# Side-chain replacements in a minibinder for a DUF4183 protein

The target is a DUF4183 domain-containing protein from Paenibacillaceae; the sequence shown may be one domain of it.

Target sequence: MPIVVPFEASRKFVTTAGQGTGSDASFSIAATSFIDDTGNSAIAFPNRYSYYLLDINGVLQLSSASTVSGNSITIPNGDTLDANIPILVEFIVN

Starting minibinder, 66 residues: MSDFERFYPGDFSIAQLRLLVRAAENSVASLERRFRRNGMTPAARRELRYYRDLLASFRRMLRRAQ

Structure prediction before any mutation:
């Protein structure tokens, strides 16, 4: 199999847990609540990506701990987090 | 050095770093207020040290980005 030389870029989005809404399984944070790599409020998450990484307060989460769409990330039980806890979502795009 | 700094050494924007600094400042203030009321156990001391280290790391990262 020929080697694949991926062109990968990182798109980082940062917010705090206090920006989320809902509770229990429905707790989510809108993409527009994140600050993106350009220093602006994000408009949307990437539509295409290889994978994403969720970091809560410096602890990387299993991919099964969240789901993501172009408009939000859903983090079940994220409503139990202190409001000031930082949330980082990093998308790896090809 | 915080876990964020060690695991995410890439470039954050200045706006992202300001958000992180403010969040860490708020966490430290909240914990200090709680521990003044409730006392400083060994676990509480470790938690406060963690957030103080995190704040220092974000401030250092912000200084480097400016």
């Amino acid at each position: 199999m020929p080697i694949v030389v991926p062109f990968e870029a990182s798109r980082k989005f940062v917010t705090t847990a206090g920006q989320g809404t809902g509770s229990d399984a429905s707790f989510s944070i809108a993409a527009t609540s994140f600050i993106d790599d350009t220093g602006n409020s994000a408009i949307a998450f990437p539509n295409r990506y290889s994978y994403y990484l969720l970091d809560i307060n410096g602890v990387l989460q299993l991919s099964s701990a969240s789901t993501v769409s172009g408009n939000s990330i859903t983090i079940p039980n994220g409503d139990t987090l202190d409001a000031n806890i930082p949330i980082l979502v990093e998308f790896i795009v090809n | 050095m915080s876990d964020f700094e060690r695991f995410y050494p890439g470039d954050f924007s200045i706006a992202q770093l300001r958000l992180l600094v403010r969040a860490a400042e708020n966490s430290v203030a909240s914990l200090e207020r709680r521990f003044r009321r409730n006392g400083m156990t060994p676990a509480a001391r470790r938690e406060l040290r963690y957030y103080r280290d995190l704040l220092a790391s974000f401030r250092r990262m912000l200084r480097r980005a400016q």

The target's site combines strand residues, including Lys12, Val14, Asp55 and Leu88, with loops around Ile35–Gly39, Asn57–Leu60 and Asp82–Ile85. All structures and binding effects here are computed, not measured in a laboratory.

Every replacement is in the binder. Each variant is compared with the parent sequence, the best design so far, and its replacements carry forward only where stated.

## S13N/L19S

Q: After S13N/L19S, does the binder bind the target more or less avidly?

A: Less avidly, the prediction suggests. In the binder's loop, Asn13 gains hydrogen bonds to the backbone of target Asp36 and Asp37. In helix 2, however, small, polar Ser19 loses leucine's contacts with target Val14 and Thr15. Lost packing may outweigh the new bonds, though neither replacement is tested alone.

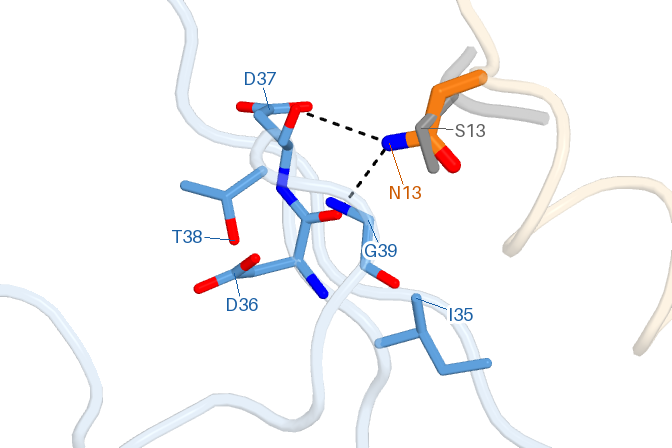
S13N near target Ile35–Gly39, with the old side chain gray, the new one orange and target residues blue. Only one of the repeated predictions is pictured each time, with dashes for its possible hydrogen bonds; the text goes by what most predictions agree on, which may be fewer bonds.

## A23E/Y51M

Q: True or false: A23E/Y51M would cost the binder some of its binding.

A: True; a large loss is predicted, and the binder cannot be placed reliably. In the parent sequence, Ala23 in helix 2 grazes target Thr16 and Asn84, while Tyr51 in helix 3 hydrogen-bonds to target Asn57. Glutamate adds bulk and charge, and methionine lacks tyrosine's hydroxyl; either could be responsible.

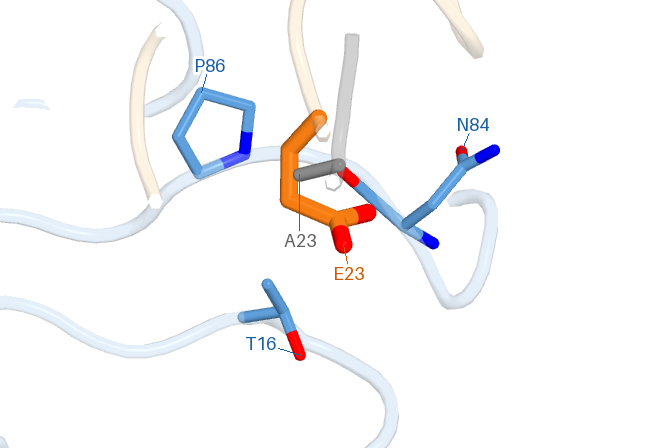
A23E with target Thr16, Asn84 and Pro86.

## F12E

Q: Is binding increased, decreased or unchanged by F12E?

A: Greatly decreased, as modelled. Binder Phe12, a loop residue, rests against target Lys12, Val14 and Leu88. With glutamate, no dependable bound arrangement emerges, probably because a carboxylate suits this largely nonpolar patch poorly.

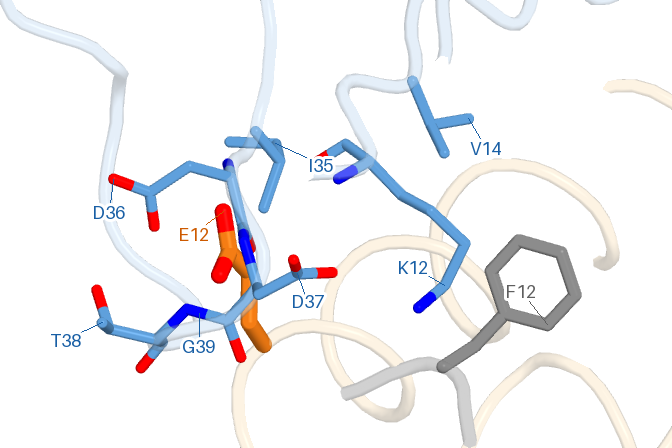
F12E overlaid on the parent's pose, with target Lys12, Val14 and Ile35–Gly39.

## N26F

Q: Does N26F make the binder hold the target more or less avidly?

A: Less avidly, by prediction. Asn26 in binder helix 2 both touches and hydrogen-bonds to target Asn84. Phenylalanine keeps the contact but loses the bond, and its ring may be a poorer neighbor for that polar amide.

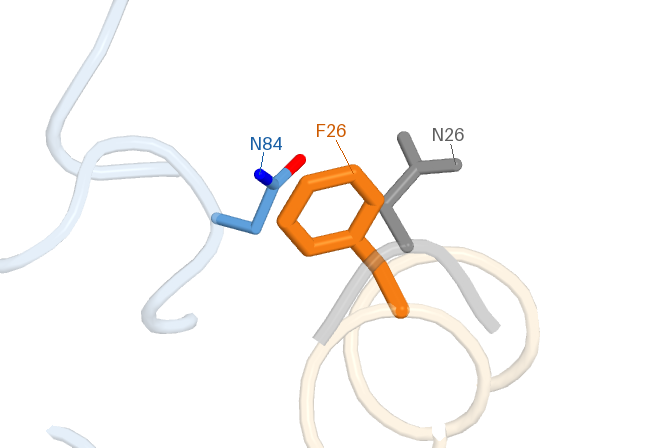
N26F beside target Asn84.

## Y51N

Q: True or false: Y51N would weaken binding.

A: False; a large gain is predicted, and this variant becomes the parent sequence. Binder Asn51 keeps a hydrogen bond to target Asn57 without the bulky ring. Binder Phe7, Ala23 and Leu54 gain contacts with target Leu53, Pro86 and Asn57, respectively, although binder Asn26 loses its hydrogen bond. The shorter side chain may let the helices settle closer.

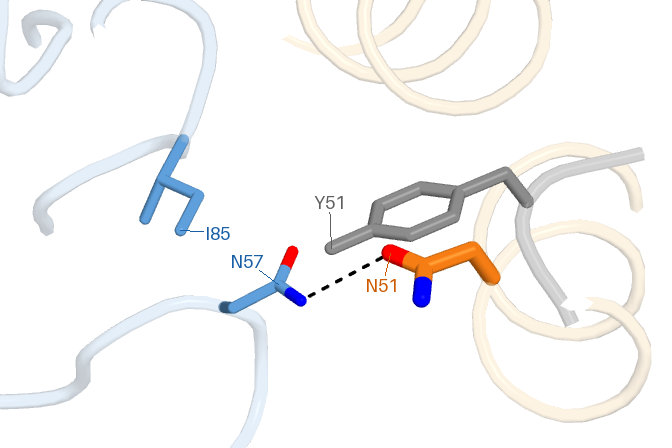
Y51N with target Asn57 and Ile85.

## Q16L

Q: Does Q16L leave binding increased, decreased or unchanged?

A: Sharply decreased, in the prediction. From binder helix 2, Gln16 hydrogen-bonds to the backbone of target Lys12, Ile35 and Asp36 while lying against target Val14. Leucine's side chain cannot form these bonds, which likely explains why the binder's placement becomes uncertain.

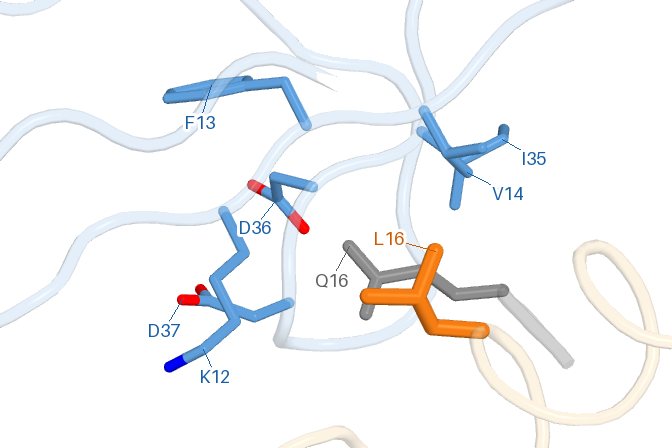
Q16L with target Lys12–Val14 and Ile35–Asp37.

## D11W

Q: With D11W, is binding more or less avid?

A: Less avid, as computed. Binder loop position 11 keeps its backbone hydrogen bond to target Lys12. Elsewhere, binder Tyr8 gains contact with target Asp55, while binder Phe7 parts from target Leu53. These shifts do not clearly explain the decline.

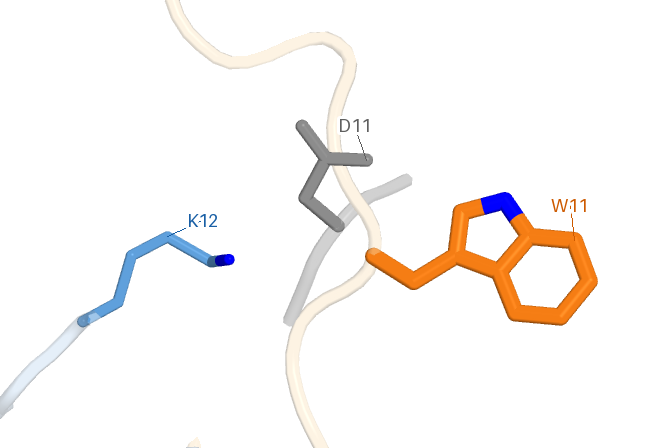
D11W beside target Lys12.

## Y50E

Q: True or false: Y50E would sacrifice some binding.

A: True; predicted binding falls. Tyr50 in binder helix 3 leans against target Asn57 and hydrogen-bonds to the backbone of target Asn57 and Gly58. Glutamate makes no lasting contact, perhaps because it lacks tyrosine's reach and hydrogen-donating hydroxyl.

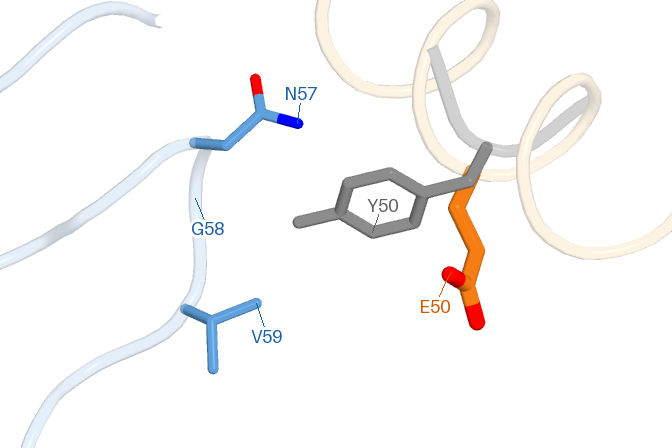
Y50E with target Asn57, Gly58 and Val59.

## L19A/L54K

Q: How would you classify binding after L19A/L54K: increased, decreased or unchanged?

A: Decreased, by a wide predicted margin. Binder Ala19 loses leucine's contacts with target Val14 and Thr15. In helix 3, Lys54 only brushes target Asn57, where leucine fits against both it and Gly58. Binder Asn51 also loses its hydrogen bond. Removing nonpolar bulk from two helices plausibly loosens the interface, but each replacement's share is unknown.

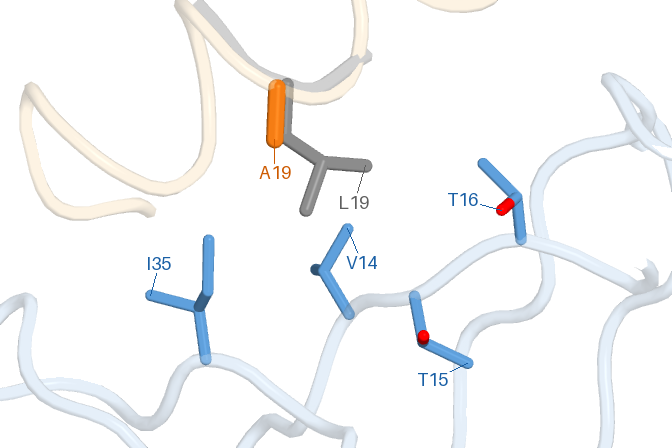
L19A with target Val14–Thr16 and Ile35.

## Q16Y

Q: After Q16Y, is the target bound more or less avidly?

A: Far less avidly, according to the prediction, with no trustworthy bound structure. Tyrosine can hydrogen-bond, but its large, rigid ring probably cannot reproduce glutamine's links to the backbone of target Lys12, Ile35 and Asp36.

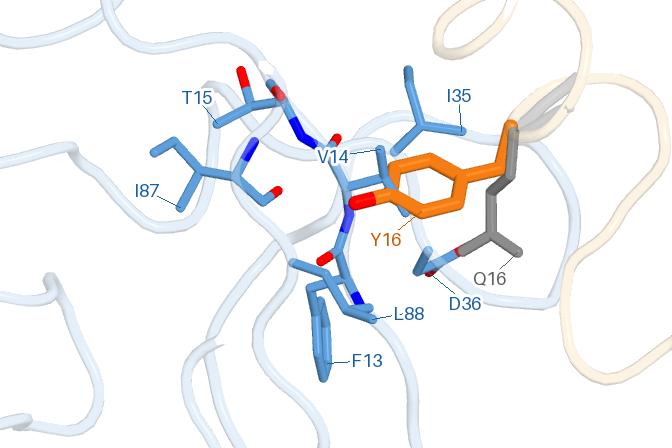
Q16Y overlaid on the parent's pose, with target Val14, Ile35, Asp36 and Leu88.

## Q16R

Q: True or false: Q16R would cost binding.

A: True; the computed loss is large, and the binder's position is unresolved. Arginine offers hydrogen-bond donors, but it is longer than glutamine and charged, so it may not fit between target Val14 and the Ile35–Asp36 loop.

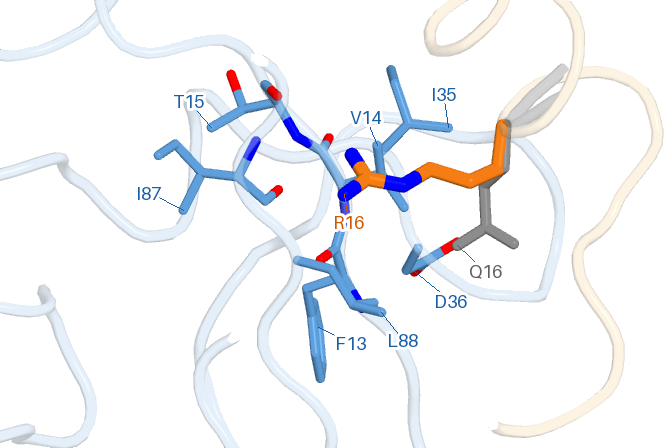
Q16R overlaid on the parent's pose, with target Val14, Ile35, Asp36 and Leu88.

## Y8E/Q16N

Q: Is binding increased, decreased or unchanged with Y8E/Q16N?

A: Predicted binding is greatly decreased, and no convincing complex emerges. The binder's loop loses the Tyr8 ring, which lies against target Lys12, Leu88 and Glu90. Binder Asn16 keeps an amide but may be too short to reach glutamine's backbone partners. The two effects cannot be separated.

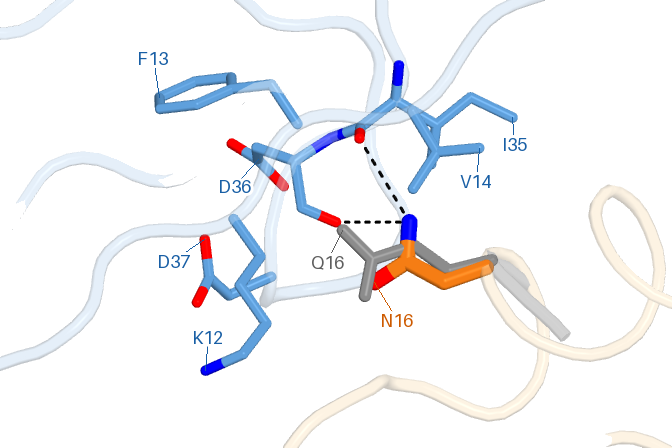
Q16N with target Lys12–Val14 and Ile35–Asp37.

## S27Y

Q: Does S27Y make binding more or less avid?

A: More avid, as modelled, and S27Y joins the parent sequence. Ser27 in binder helix 2 scarcely reaches target Asn84 and Ile85, whereas tyrosine settles against target Asp82 and Ile85. Covering this loop seems to outweigh a lost contact between binder Ala23 and target Pro86.

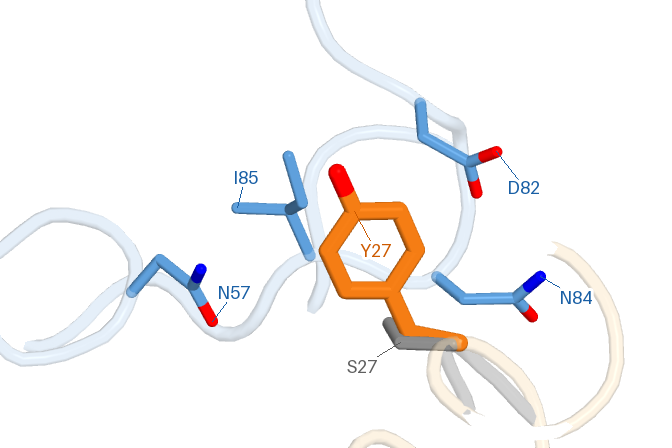
S27Y with target Asn57, Asp82, Asn84 and Ile85.

## L19F

Q: True or false: L19F would reduce binding.

A: False; predicted binding is about the same, and the parent sequence keeps leucine. Binder Phe19 preserves the contacts with target Val14 and Thr15 and extends to target Thr16 and Ile35. Leucine apparently supplies enough nonpolar surface already.

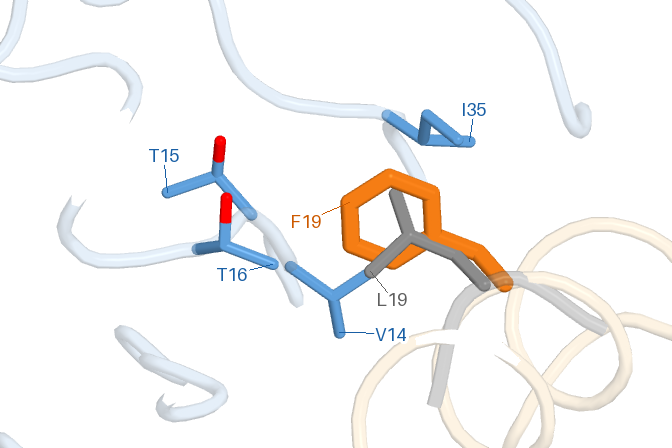
L19F with target Val14–Thr16 and Ile35.

## Q16R alongside Tyr27

Q: With binder Tyr27 present, does Q16R leave binding increased, decreased or unchanged?

A: Greatly decreased again, by prediction, with no reliable placement. The added contacts of binder Tyr27 apparently cannot compensate for losing glutamine's bonds to the target backbone.

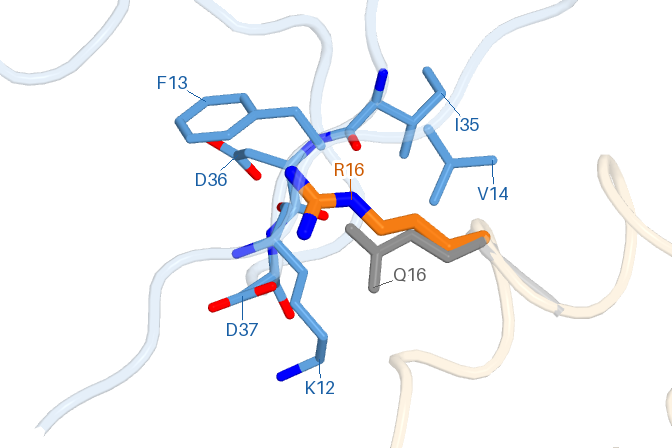
Q16R overlaid on the parent's pose, with target Lys12–Val14 and Ile35–Asp37.

## F7I/Y27V

Q: After F7I/Y27V, does the binder bind more or less avidly?

A: Apparently neither; computed binding looks unchanged, and the parent sequence stands. In binder helix 1, Ile7 gives up phenylalanine's contact with target Leu53. Binder Val27 still meets target Ile85 and trades target Asp82 for Asn84, while binder Ala23 regains target Pro86. Gains and losses may cancel.

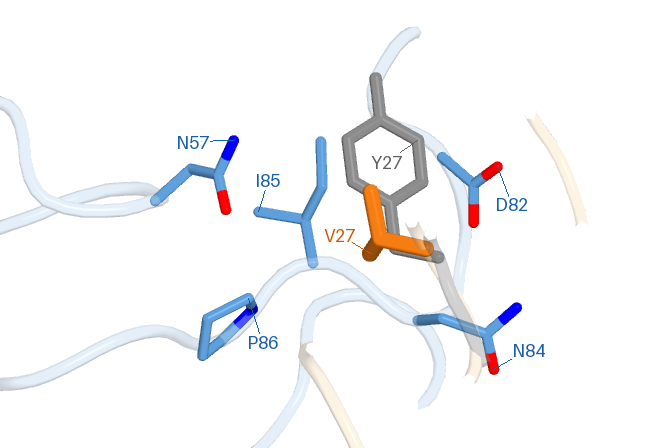
Y27V with target Asn57, Asp82 and Asn84–Pro86.

## R34L

Q: True or false: R34L would take away some binding.

A: False; binding is predicted to stay about level, and the parent sequence keeps arginine. Neither side chain at this helix 2 position engages the target consistently, which probably explains why removing the charge matters little.

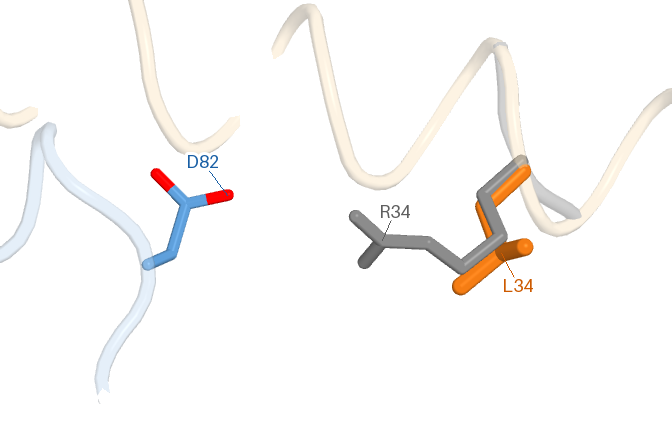
R34L with target Asp82.

## F7R/D11G

Q: Should binding after F7R/D11G be classed as increased, decreased or unchanged?

A: Increased, in the prediction, and both replacements carry forward. In place of phenylalanine's contact with target Leu53, binder Arg7 forms a salt bridge with target Asp55, hydrogen-bonds to the backbone of target Gly58 and lies along target Leu60. Binder Gly11 keeps the backbone bond to target Lys12. Binder Tyr8 gains a hydrogen bond to target Asp55, while binder Tyr50 loses its bond to target Gly58. Charge pairing is a plausible cause, but glycine's flexibility could also contribute.

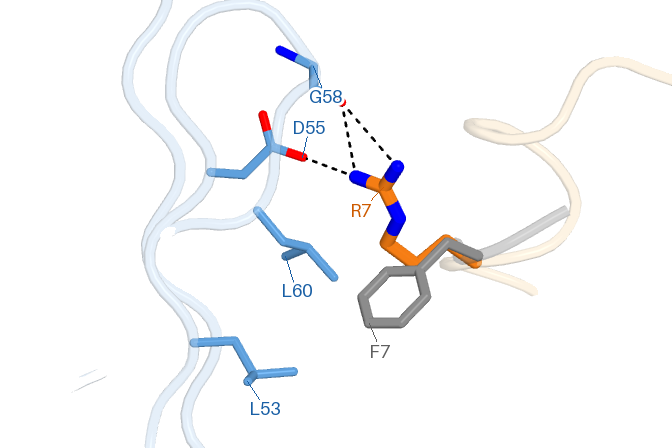
F7R with target Leu53, Asp55, Gly58 and Leu60.

## F7R/D11G/S27Y/Y51N

The best design overall combines these replacements. It is predicted to bind far better than the start, and its interface is modelled with confidence.

Final sequence: MSDFERRYPGGFSIAQLRLLVRAAENYVASLERRFRRNGMTPAARRELRYNRDLLASFRRMLRRAQ

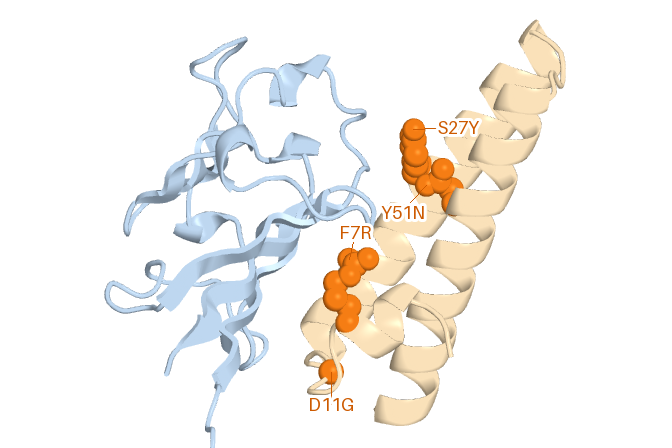
The final complex, with the target pale blue, the binder pale orange and side chains that differ from the start as orange spheres.

## What this target wants from a binder

The predictions strongly favor glutamine at binder position 16, where it links the backbone of a target strand and loop. Nearby, they favor nonpolar cover for the strand surface around target Val14: phenylalanine at binder position 12, and leucine or phenylalanine at 19.

Facing target Asn57, the preferred binder residues are Tyr50 and the compact Asn51, probably supported by Leu54. Binder position 27 appears to benefit from a side chain that reaches target Ile85, as tyrosine and valine do. Binder Arg7, opposite target Asp55, is favored together with Gly11.

The predictions argue against leucine, tyrosine or arginine at binder position 16, glutamate at 12 or 50, tryptophan at 11 and phenylalanine at 26. Small residues at 19 also look unfavorable, though they appear only in paired replacements.